The target was the S23 ribosomal protein from Bacteroidota.

Target sequence: MKRFEDLEVYQKAFEFSIKIYKITSSKIFDSNIKNQIQRAVLSIPLNIAEGFELQSNKQFVKFLYISKGSSGEVRSLLRICERLEYLESKNVQELIIESENISKQLSKFINYLKRSEIY

Starting minibinder sequence: HKKRIKETLDELEDLAKIFNADPKEAVENLAELAGYTSVSLADEPDEDGLYTVTFFLSDDDPQ

This is the structural model for those sequences.
């Protein structure tokens, strides 16, 4: 069995979380917004890892959906940060693309797990 | 018992990317996660361009 650290979507979510922490810690002083986006982005890799460790396709799918929901939450918070001028539009667009790519990979993984389900 | 799914090359490449592995290893990893005992991936596509992935559960293993 591969480890969750070997999953590309986990690796991407992990690096995305680090990137969001670095950017928001240096550029956002509104502690409410900063804490919300940091909490949401951490939820992405953590739920991938938790779902993987349960060794159940149904449970893994549930946790992958939670990760996907958190990816959408990050995207919404990034739009808010752009509108409040906490982050530059160019940087926000790059981060949104990264969040969307993670969400797409999660959807593909969910679909494979569902299609391979044992009766 | 066994289960078959059919994949485009793009779909197999997506799965390979998910697992950071080649397509054969990726389908093996998927089978392990899903609780199958073994899996085979067709070496060549069918006439519609689709690769068959066959998952096996214990008593229906190949060969």
């Amino acid at each position: 069995m591969k480890r969750f650290e070997d999953l590309e979507v986990y690796q991407k979510a992990f690096e995305f979380s680090i990137k969001i922490y670095k950017i928001t810690s240096s550029k956002i002083f509104d502690s409410n917004i900063k804490n919300q986006i940091q909490r949401a982005v951490l939820s992405i890799p953590l739920n991938i890892a938790e779902g993987f460790e349960l060794q159940s396709n149904k449970q893994f799918v549930k946790f992958l959906y939670i990760s996907k929901g958190s990816s959408g939450e990050v995207r919404s918070l990034l739009r808010i940060c752009e509108r409040l001028e906490y982050l530059e539009s160019k940087n926000v667009q790059e981060l949104i693309i990264e969040s969307e790519n993670i969400s797409k990979q999660l959807s593909k993984f969910i679909n494979y797990l569902k299609r391979s389900e044992i009766y | 018992h066994k289960k078959r799914i059919k994949e485009t090359l793009d779909e197999l490449e997506d799965l390979a990317k998910i697992f950071n592995a080649d397509p054969k290893e990726a389908v093996e990893n998927l089978a392990e996660l899903a609780g199958y005992t073994s899996v085979s991936l067709a070496d060549e596509p069918d006439e519609d361009g689709l690769y068959t992935v066959t998952f096996f559960l214990s008593d229906d293993d190949p060969q």

All structures and binding changes described here were computed for each variant rather than measured.

## Variant 1: Y36A

Tyr36, in a binder loop, lay against target Ser116 and Ile118 and hydrogen-bonded to the backbone of Ser116 and Glu117. Seemingly, the Y36A variant's predicted affinity was about the same as that of the parent, the best design so far, and the parent was kept. Alanine only grazed Ile118, and a salt bridge from binder Lys17 to target Glu8 also disappeared. The tyrosine's contacts therefore appeared dispensable.

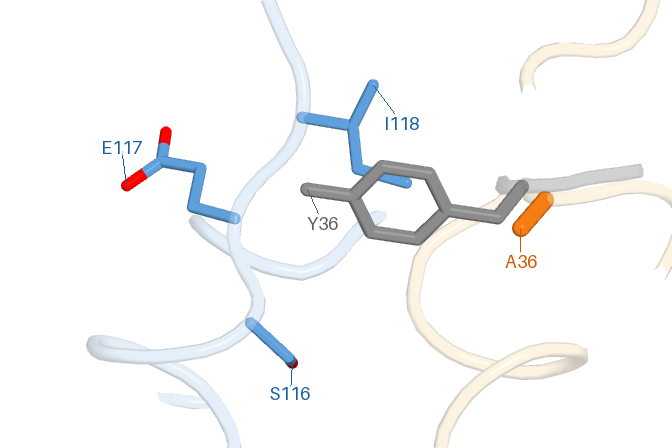
Y36A beside target Ser116, Glu117 and Ile118, with the old side chain in gray, the new one in orange and target residues in blue. Each close-up shows one of several predicted models, with close polar atoms joined by dashes; the text counts only contacts that most of the models share.

## Variant 2: Y36M

The same tyrosine, resting on the target's C-terminal tail, was next replaced by methionine. What Y36M did was reduce predicted binding, and it was dropped. The complex could not be modelled with confidence. Since alanine had been tolerated, loss of the ring alone was an unlikely cause, and the reason remained unclear.

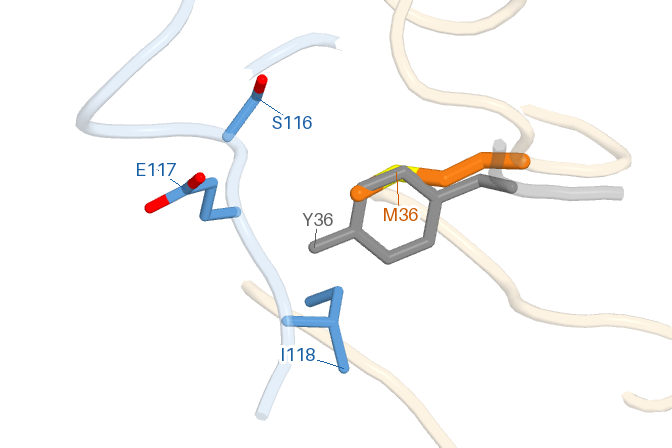
Y36M near target Ser116, Glu117 and Ile118.

## Variant 3: N20Y

Asn20, in the loop after the binder's first helix, hydrogen-bonded to the backbone of target Asp6 and touched Glu8. With N20Y, the binder was predicted to grip the target less well, so asparagine stayed. No reliable binding arrangement emerged. A rigid aromatic ring may have suited this acidic patch poorly.

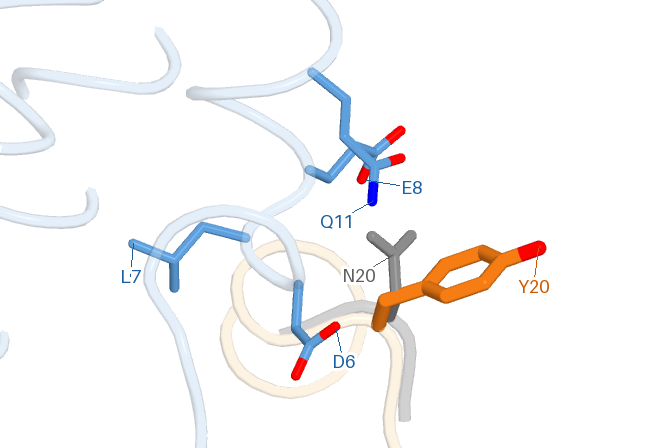
N20Y with target Asp6, Leu7, Glu8 and Gln11.

## Variant 4: I18M

Ile18, in the binder's first helix, packed against target Gln105, Lys108 and Phe109, while its main chain hydrogen-bonded to that of Glu8. The I18M variant's computed affinity was close to the parent's, and it was not adopted. Methionine preserved the main-chain bond and the contacts with Lys108 and Phe109, but traded Gln105 for Tyr112. Binder Tyr36 lost its bond to target Glu117. One hydrophobic side chain had apparently stood in for another with no net gain.

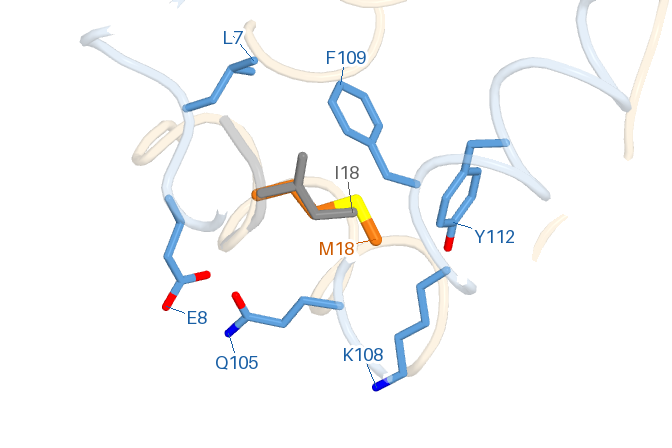
I18M among target Glu8, Gln105, Lys108, Phe109 and Tyr112.

## Variant 5: E25T

Glu25, in the binder's second helix, leaned on target Lys2 and formed a salt bridge with it. E25T basically left predicted binding as it was, and the parent stood. Threonine made no persistent contact with the target. The ion pair probably contributed little, as is common where water competes for charged groups near a flexible chain end.

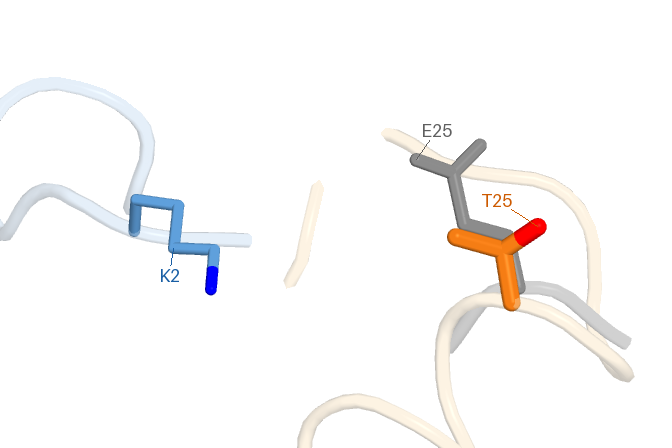
E25T opposite target Lys2.

## Variant 6: I18V

Valine shortened binder Ile18 by one carbon where it met target Gln105, Lys108 and Phe109. With I18V, the modelled grip on the target was weaker, and the substitution was discarded. The binder's placement became uncertain. Given that methionine had been accommodated, the site plausibly needed a side chain with more reach than valine.

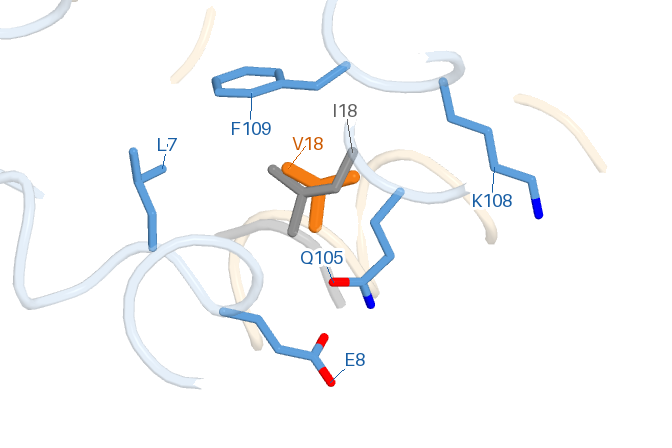
I18V facing target Gln105, Lys108 and Phe109.

## Variant 7: F19H

Phe19, at the end of the binder's first helix, nestled against target Leu7 and Phe109. The F19H variant's predicted affinity was lower than the parent's, so phenylalanine remained. There was no trustworthy model of the complex. Histidine is aromatic but smaller and more polar, and its ring nitrogens would probably have lacked partners on this hydrophobic surface.

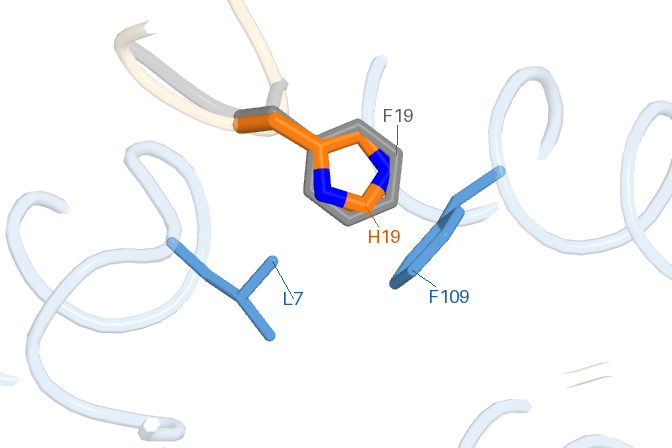
F19H next to target Leu7 and Phe109.

## Variant 8: A34Q

Ala34, at the end of the binder's second helix, touched only target Asn57. What A34Q did was boost predicted binding by a large margin, and this variant became the parent. Glutamine packed against Asn57 and Ser116, hydrogen-bonded to both, and also bonded to the backbone of Leu113. Binder Leu30 lost its contact with Leu113. An amide can both donate and accept hydrogen bonds, which likely let glutamine bridge polar groups on separate target helices that a methyl group could not engage.

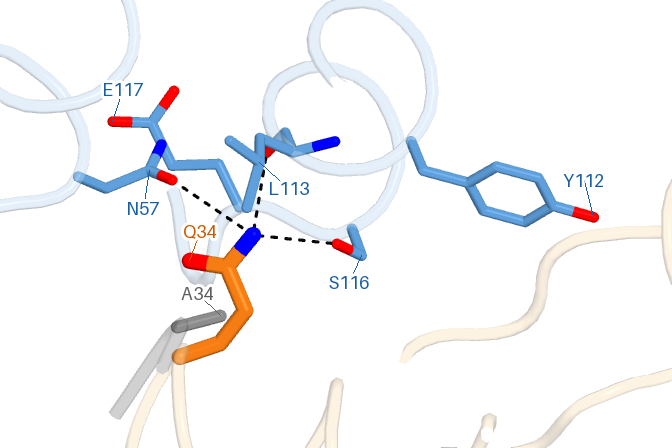
A34Q among target Asn57, Leu113 and Ser116.

## Variant 9: I18M

Methionine again replaced binder Ile18, which contacted target Glu8, Gln105, Lys108 and Phe109, this time in the parent carrying A34Q. With I18M, this binder was expected to hold the target less tightly, and isoleucine was retained. Methionine made the same contacts as before, while binder Asn20 stopped packing against target Glu8. That small shift did not clearly explain why a previously neutral substitution now carried a cost.

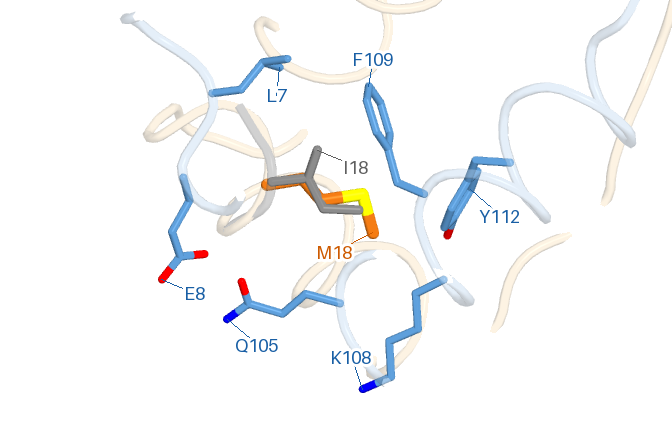
I18M in the A34Q parent, with target Glu8, Gln105, Lys108, Phe109 and Tyr112.

## Variant 10: E11F

Glu11, in the binder's first helix, made a hydrogen bond through its backbone to target Tyr112. The E11F variant's predicted affinity fell far below the parent's, and it was rejected. Phenylalanine packed against Tyr112, which also picked up contacts with binder Asp14 and Ile18. However, binder Glu7 lost its hold on Tyr112, and binder Lys6 lost its backbone bond to target Arg115. The bulky ring seemed to have rearranged the surroundings of Tyr112 at the expense of the binder's first strand.

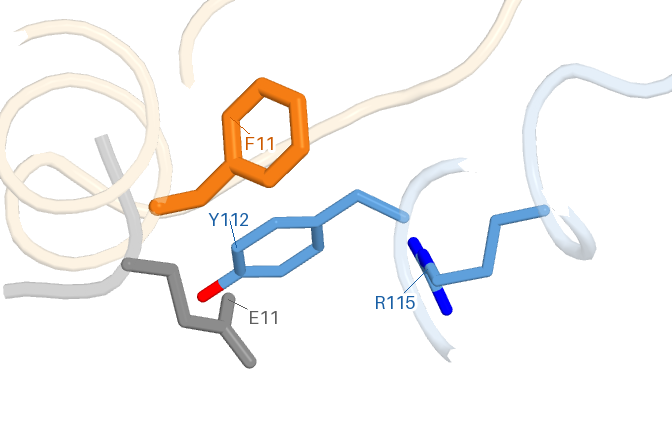
E11F beside target Tyr112 and Arg115.

## Variant 11: F19R

Binder Phe19, which in this parent touched target Met1 as well as Leu7 and Phe109, was changed to arginine. F19R sharply reduced computed binding and was not kept. No dependable bound structure was obtained. Burying a charge among nonpolar side chains is costly, and together with the histidine result this suggested that the site needed a hydrophobic partner.

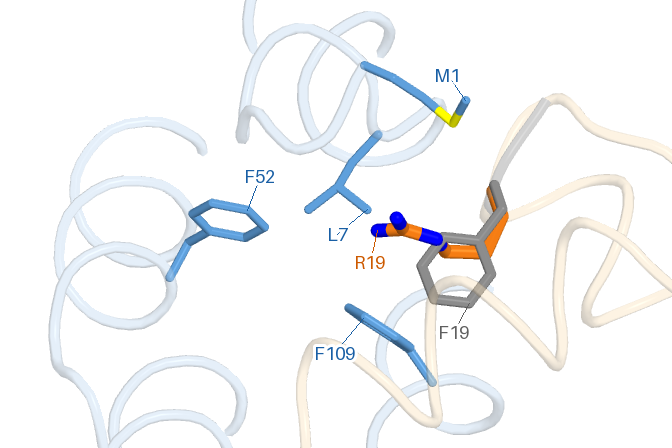
F19R among target Met1, Leu7, Phe52 and Phe109.

## Variant 12: N20R

In the parent, binder Asn20 touched target Glu8 and hydrogen-bonded to Gln11 and the Asp6 backbone. With N20R, the binder was predicted to grip the target better, and the substitution was carried forward alongside A34Q. Arginine gave up those hydrogen bonds, but lay along Glu8 and Gln11 and formed a salt bridge with Glu8. Its positive charge and flexibility probably suited the acidic patch in a way that tyrosine's neutral ring had not.

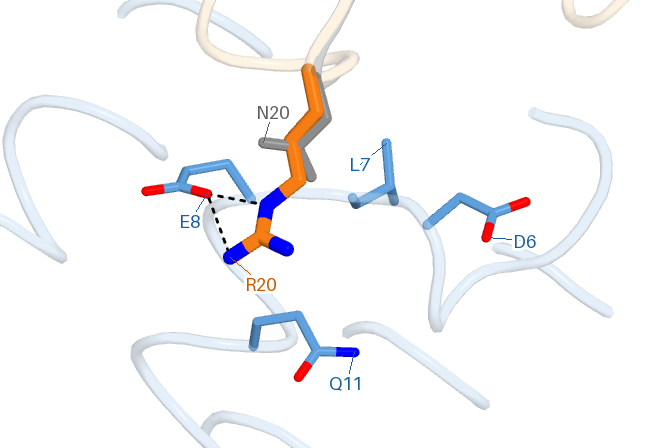
N20R with target Asp6, Leu7, Glu8 and Gln11.

## Variant 13: I18M

In the N20R/A34Q parent, binder Ile18 still met target Glu8, Gln105, Lys108 and Phe109. The I18M variant's modelled affinity was lower than this parent's, and isoleucine stayed. Methionine once more exchanged Gln105 for Tyr112, and binder Phe19, Asn29 and Leu33 gained contacts with target Met1. Those additions brought no net benefit. Isoleucine's more rigid, branched shape may have fitted better, although the tie in the starting design argued against a strict requirement.

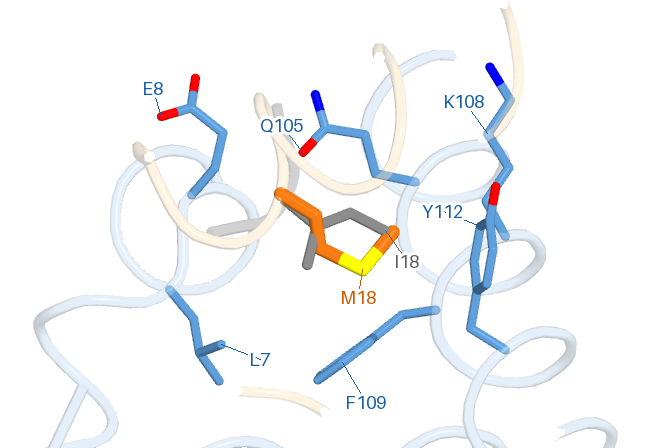
I18M in the N20R/A34Q parent, with target Glu8, Gln105, Lys108, Phe109 and Tyr112.

## Variant 14: L30R

Leu30, in the binder's second helix, rested on target Tyr112 and Ser116. What L30R did was cut predicted binding severely, leaving the parent in place. Arginine merely brushed Tyr112, Leu113 and Ser116. Target Tyr112 parted from binder Glu7 and met binder Glu11, Asp14 and Ile18 instead, while Ile18 lost target Gln105. As with E11F, the neighborhood of Tyr112 was reshuffled, here probably because a long, charged side chain could not reproduce leucine's compact packing.

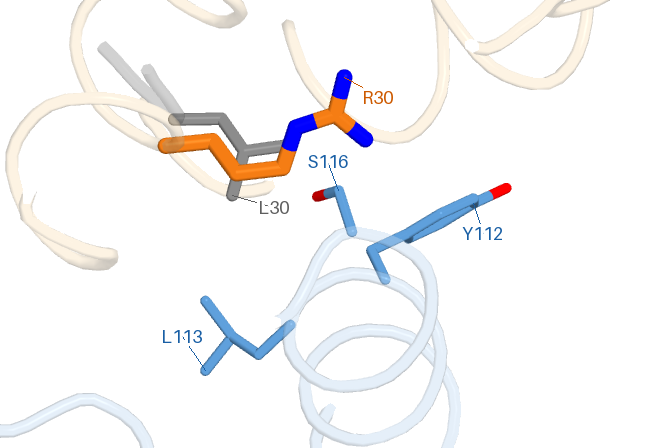
L30R against target Tyr112, Leu113 and Ser116.

## Variant 15: A21I

Ala21, in the loop between the binder's helices, had no lasting contact with the target. With A21I, the predicted grip was far weaker, and alanine was kept. The binder could not be placed reliably, and no lost contact of Ala21 could account for this. A larger, branched side chain may have distorted the loop that positioned binder Phe19 and Arg20.

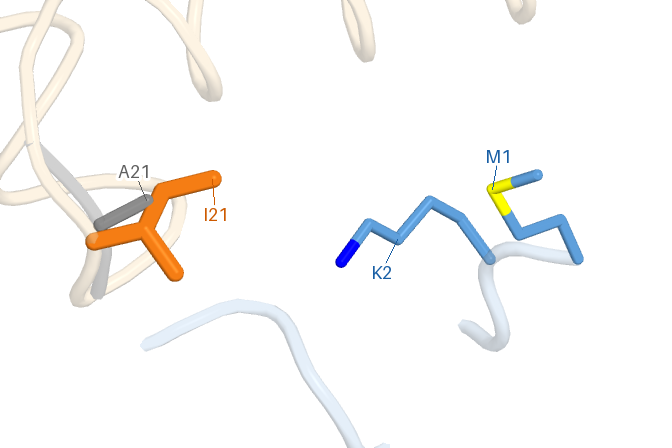
A21I near target Met1 and Lys2.

## Variant 16: E7Y

Glu7, in the binder's first strand, touched and hydrogen-bonded to target Tyr112 and formed a salt bridge with Arg115. The E7Y variant's predicted affinity was higher than the parent's, and it took over as parent. Tyrosine made neither polar interaction but packed against both residues. Binder Ile5 now reached target Arg115 and Ser116, and binder Glu11 packed on Tyr112. A broad ring complements both aromatic and guanidinium groups, and the added packing likely outweighed the lost bonds.

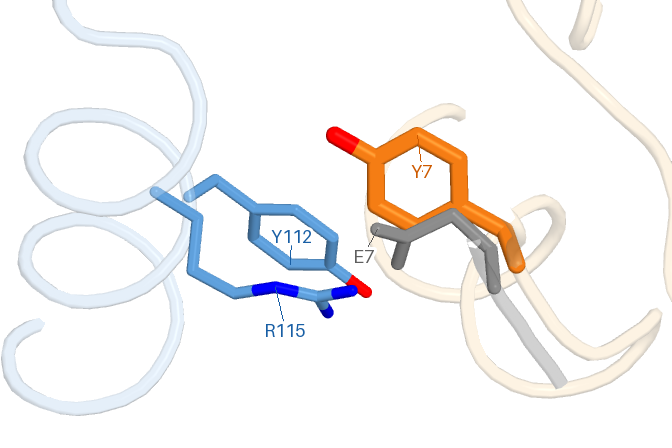
E7Y beside target Tyr112 and Arg115.

## Variant 17: D60E

Asp60, in the binder's C-terminal loop, did not steadily engage the target. D60E left computed binding essentially unchanged and was not taken up. Glutamate also stayed clear of the target, as might be expected for a conservative change outside the interface. Binder Phe19 and Asn29 picked up target Met1, and Asn29 let go of Lys2, without evident consequence.

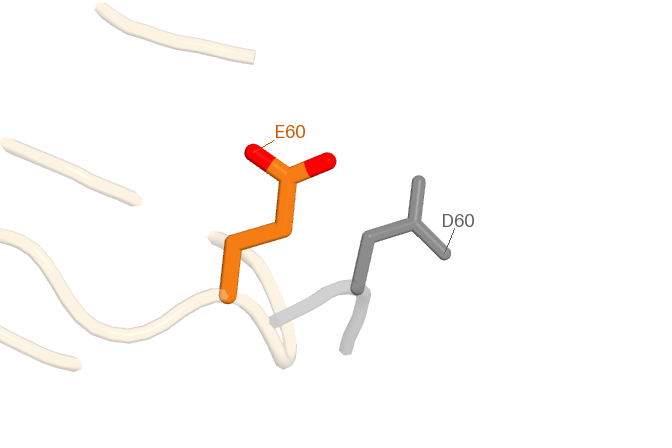
D60E, with the old binder laid onto the new pose and no target residue close enough to be drawn.

## Variant 18: K6L

Lys6, in the binder's first strand, hydrogen-bonded to target Arg115 through its backbone. With K6L, the binder was predicted to grip the target about as well as before, and the parent was retained. Leucine had only marginal contact with Arg115. Because the original interaction had used the main chain, the side chain's identity probably mattered little.

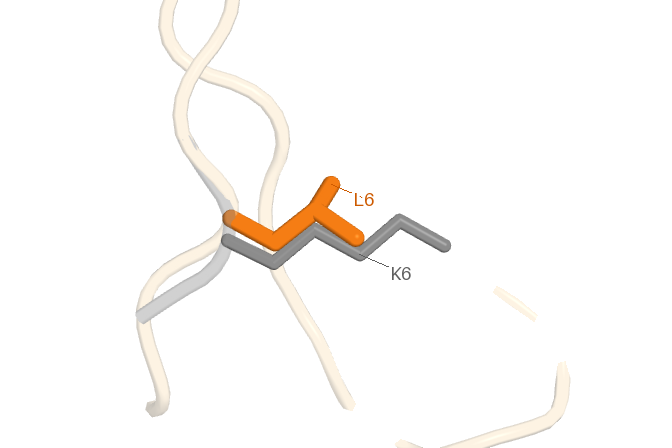
K6L, with no target residue close enough to be drawn.

## The resulting design

The best design was E7Y/N20R/A34Q. Its interface was modelled with confidence, and its predicted binding was far better than that of the starting design.

Final sequence: HKKRIKYTLDELEDLAKIFRADPKEAVENLAELQGYTSVSLADEPDEDGLYTVTFFLSDDDPQ

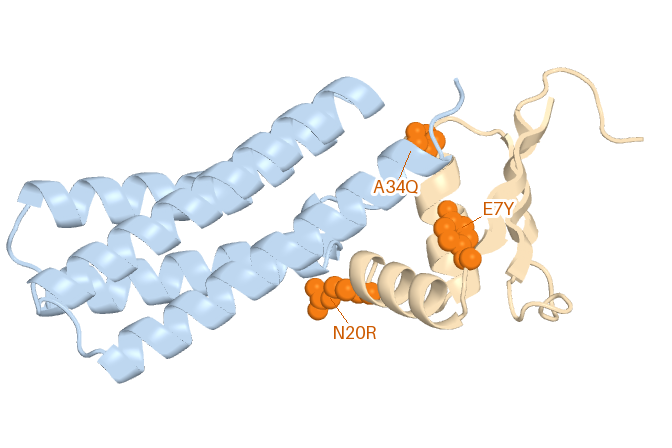
The whole final complex, with the target in pale blue, the binder in pale orange and the side chains that differ from the start as orange spheres.

The predictions favored a hydrophobic center on target Leu7, Phe109 and Tyr112, covered by phenylalanine at binder position 19, isoleucine at 18 and leucine at 30. Around it, they favored glutamine at 34 to hydrogen-bond with target Asn57, Leu113 and Ser116, which gave the largest gain. They also preferred arginine at 20 to pair with target Glu8, and tyrosine at 7 to lie against target Tyr112 and Arg115. Binder positions 6, 25 and 60 tolerated the substitutions tried, and position 36 accepted alanine but not methionine.

The predictions disfavored histidine or arginine at binder position 19, arginine at 30, aromatic rings at 11 or 20, and isoleucine in place of the small Ala21. At position 18, valine was detrimental and methionine at best neutral. Overall, they favored leaving the nonpolar center intact and matching the side chains around it to the target's nearby polar, charged and aromatic groups.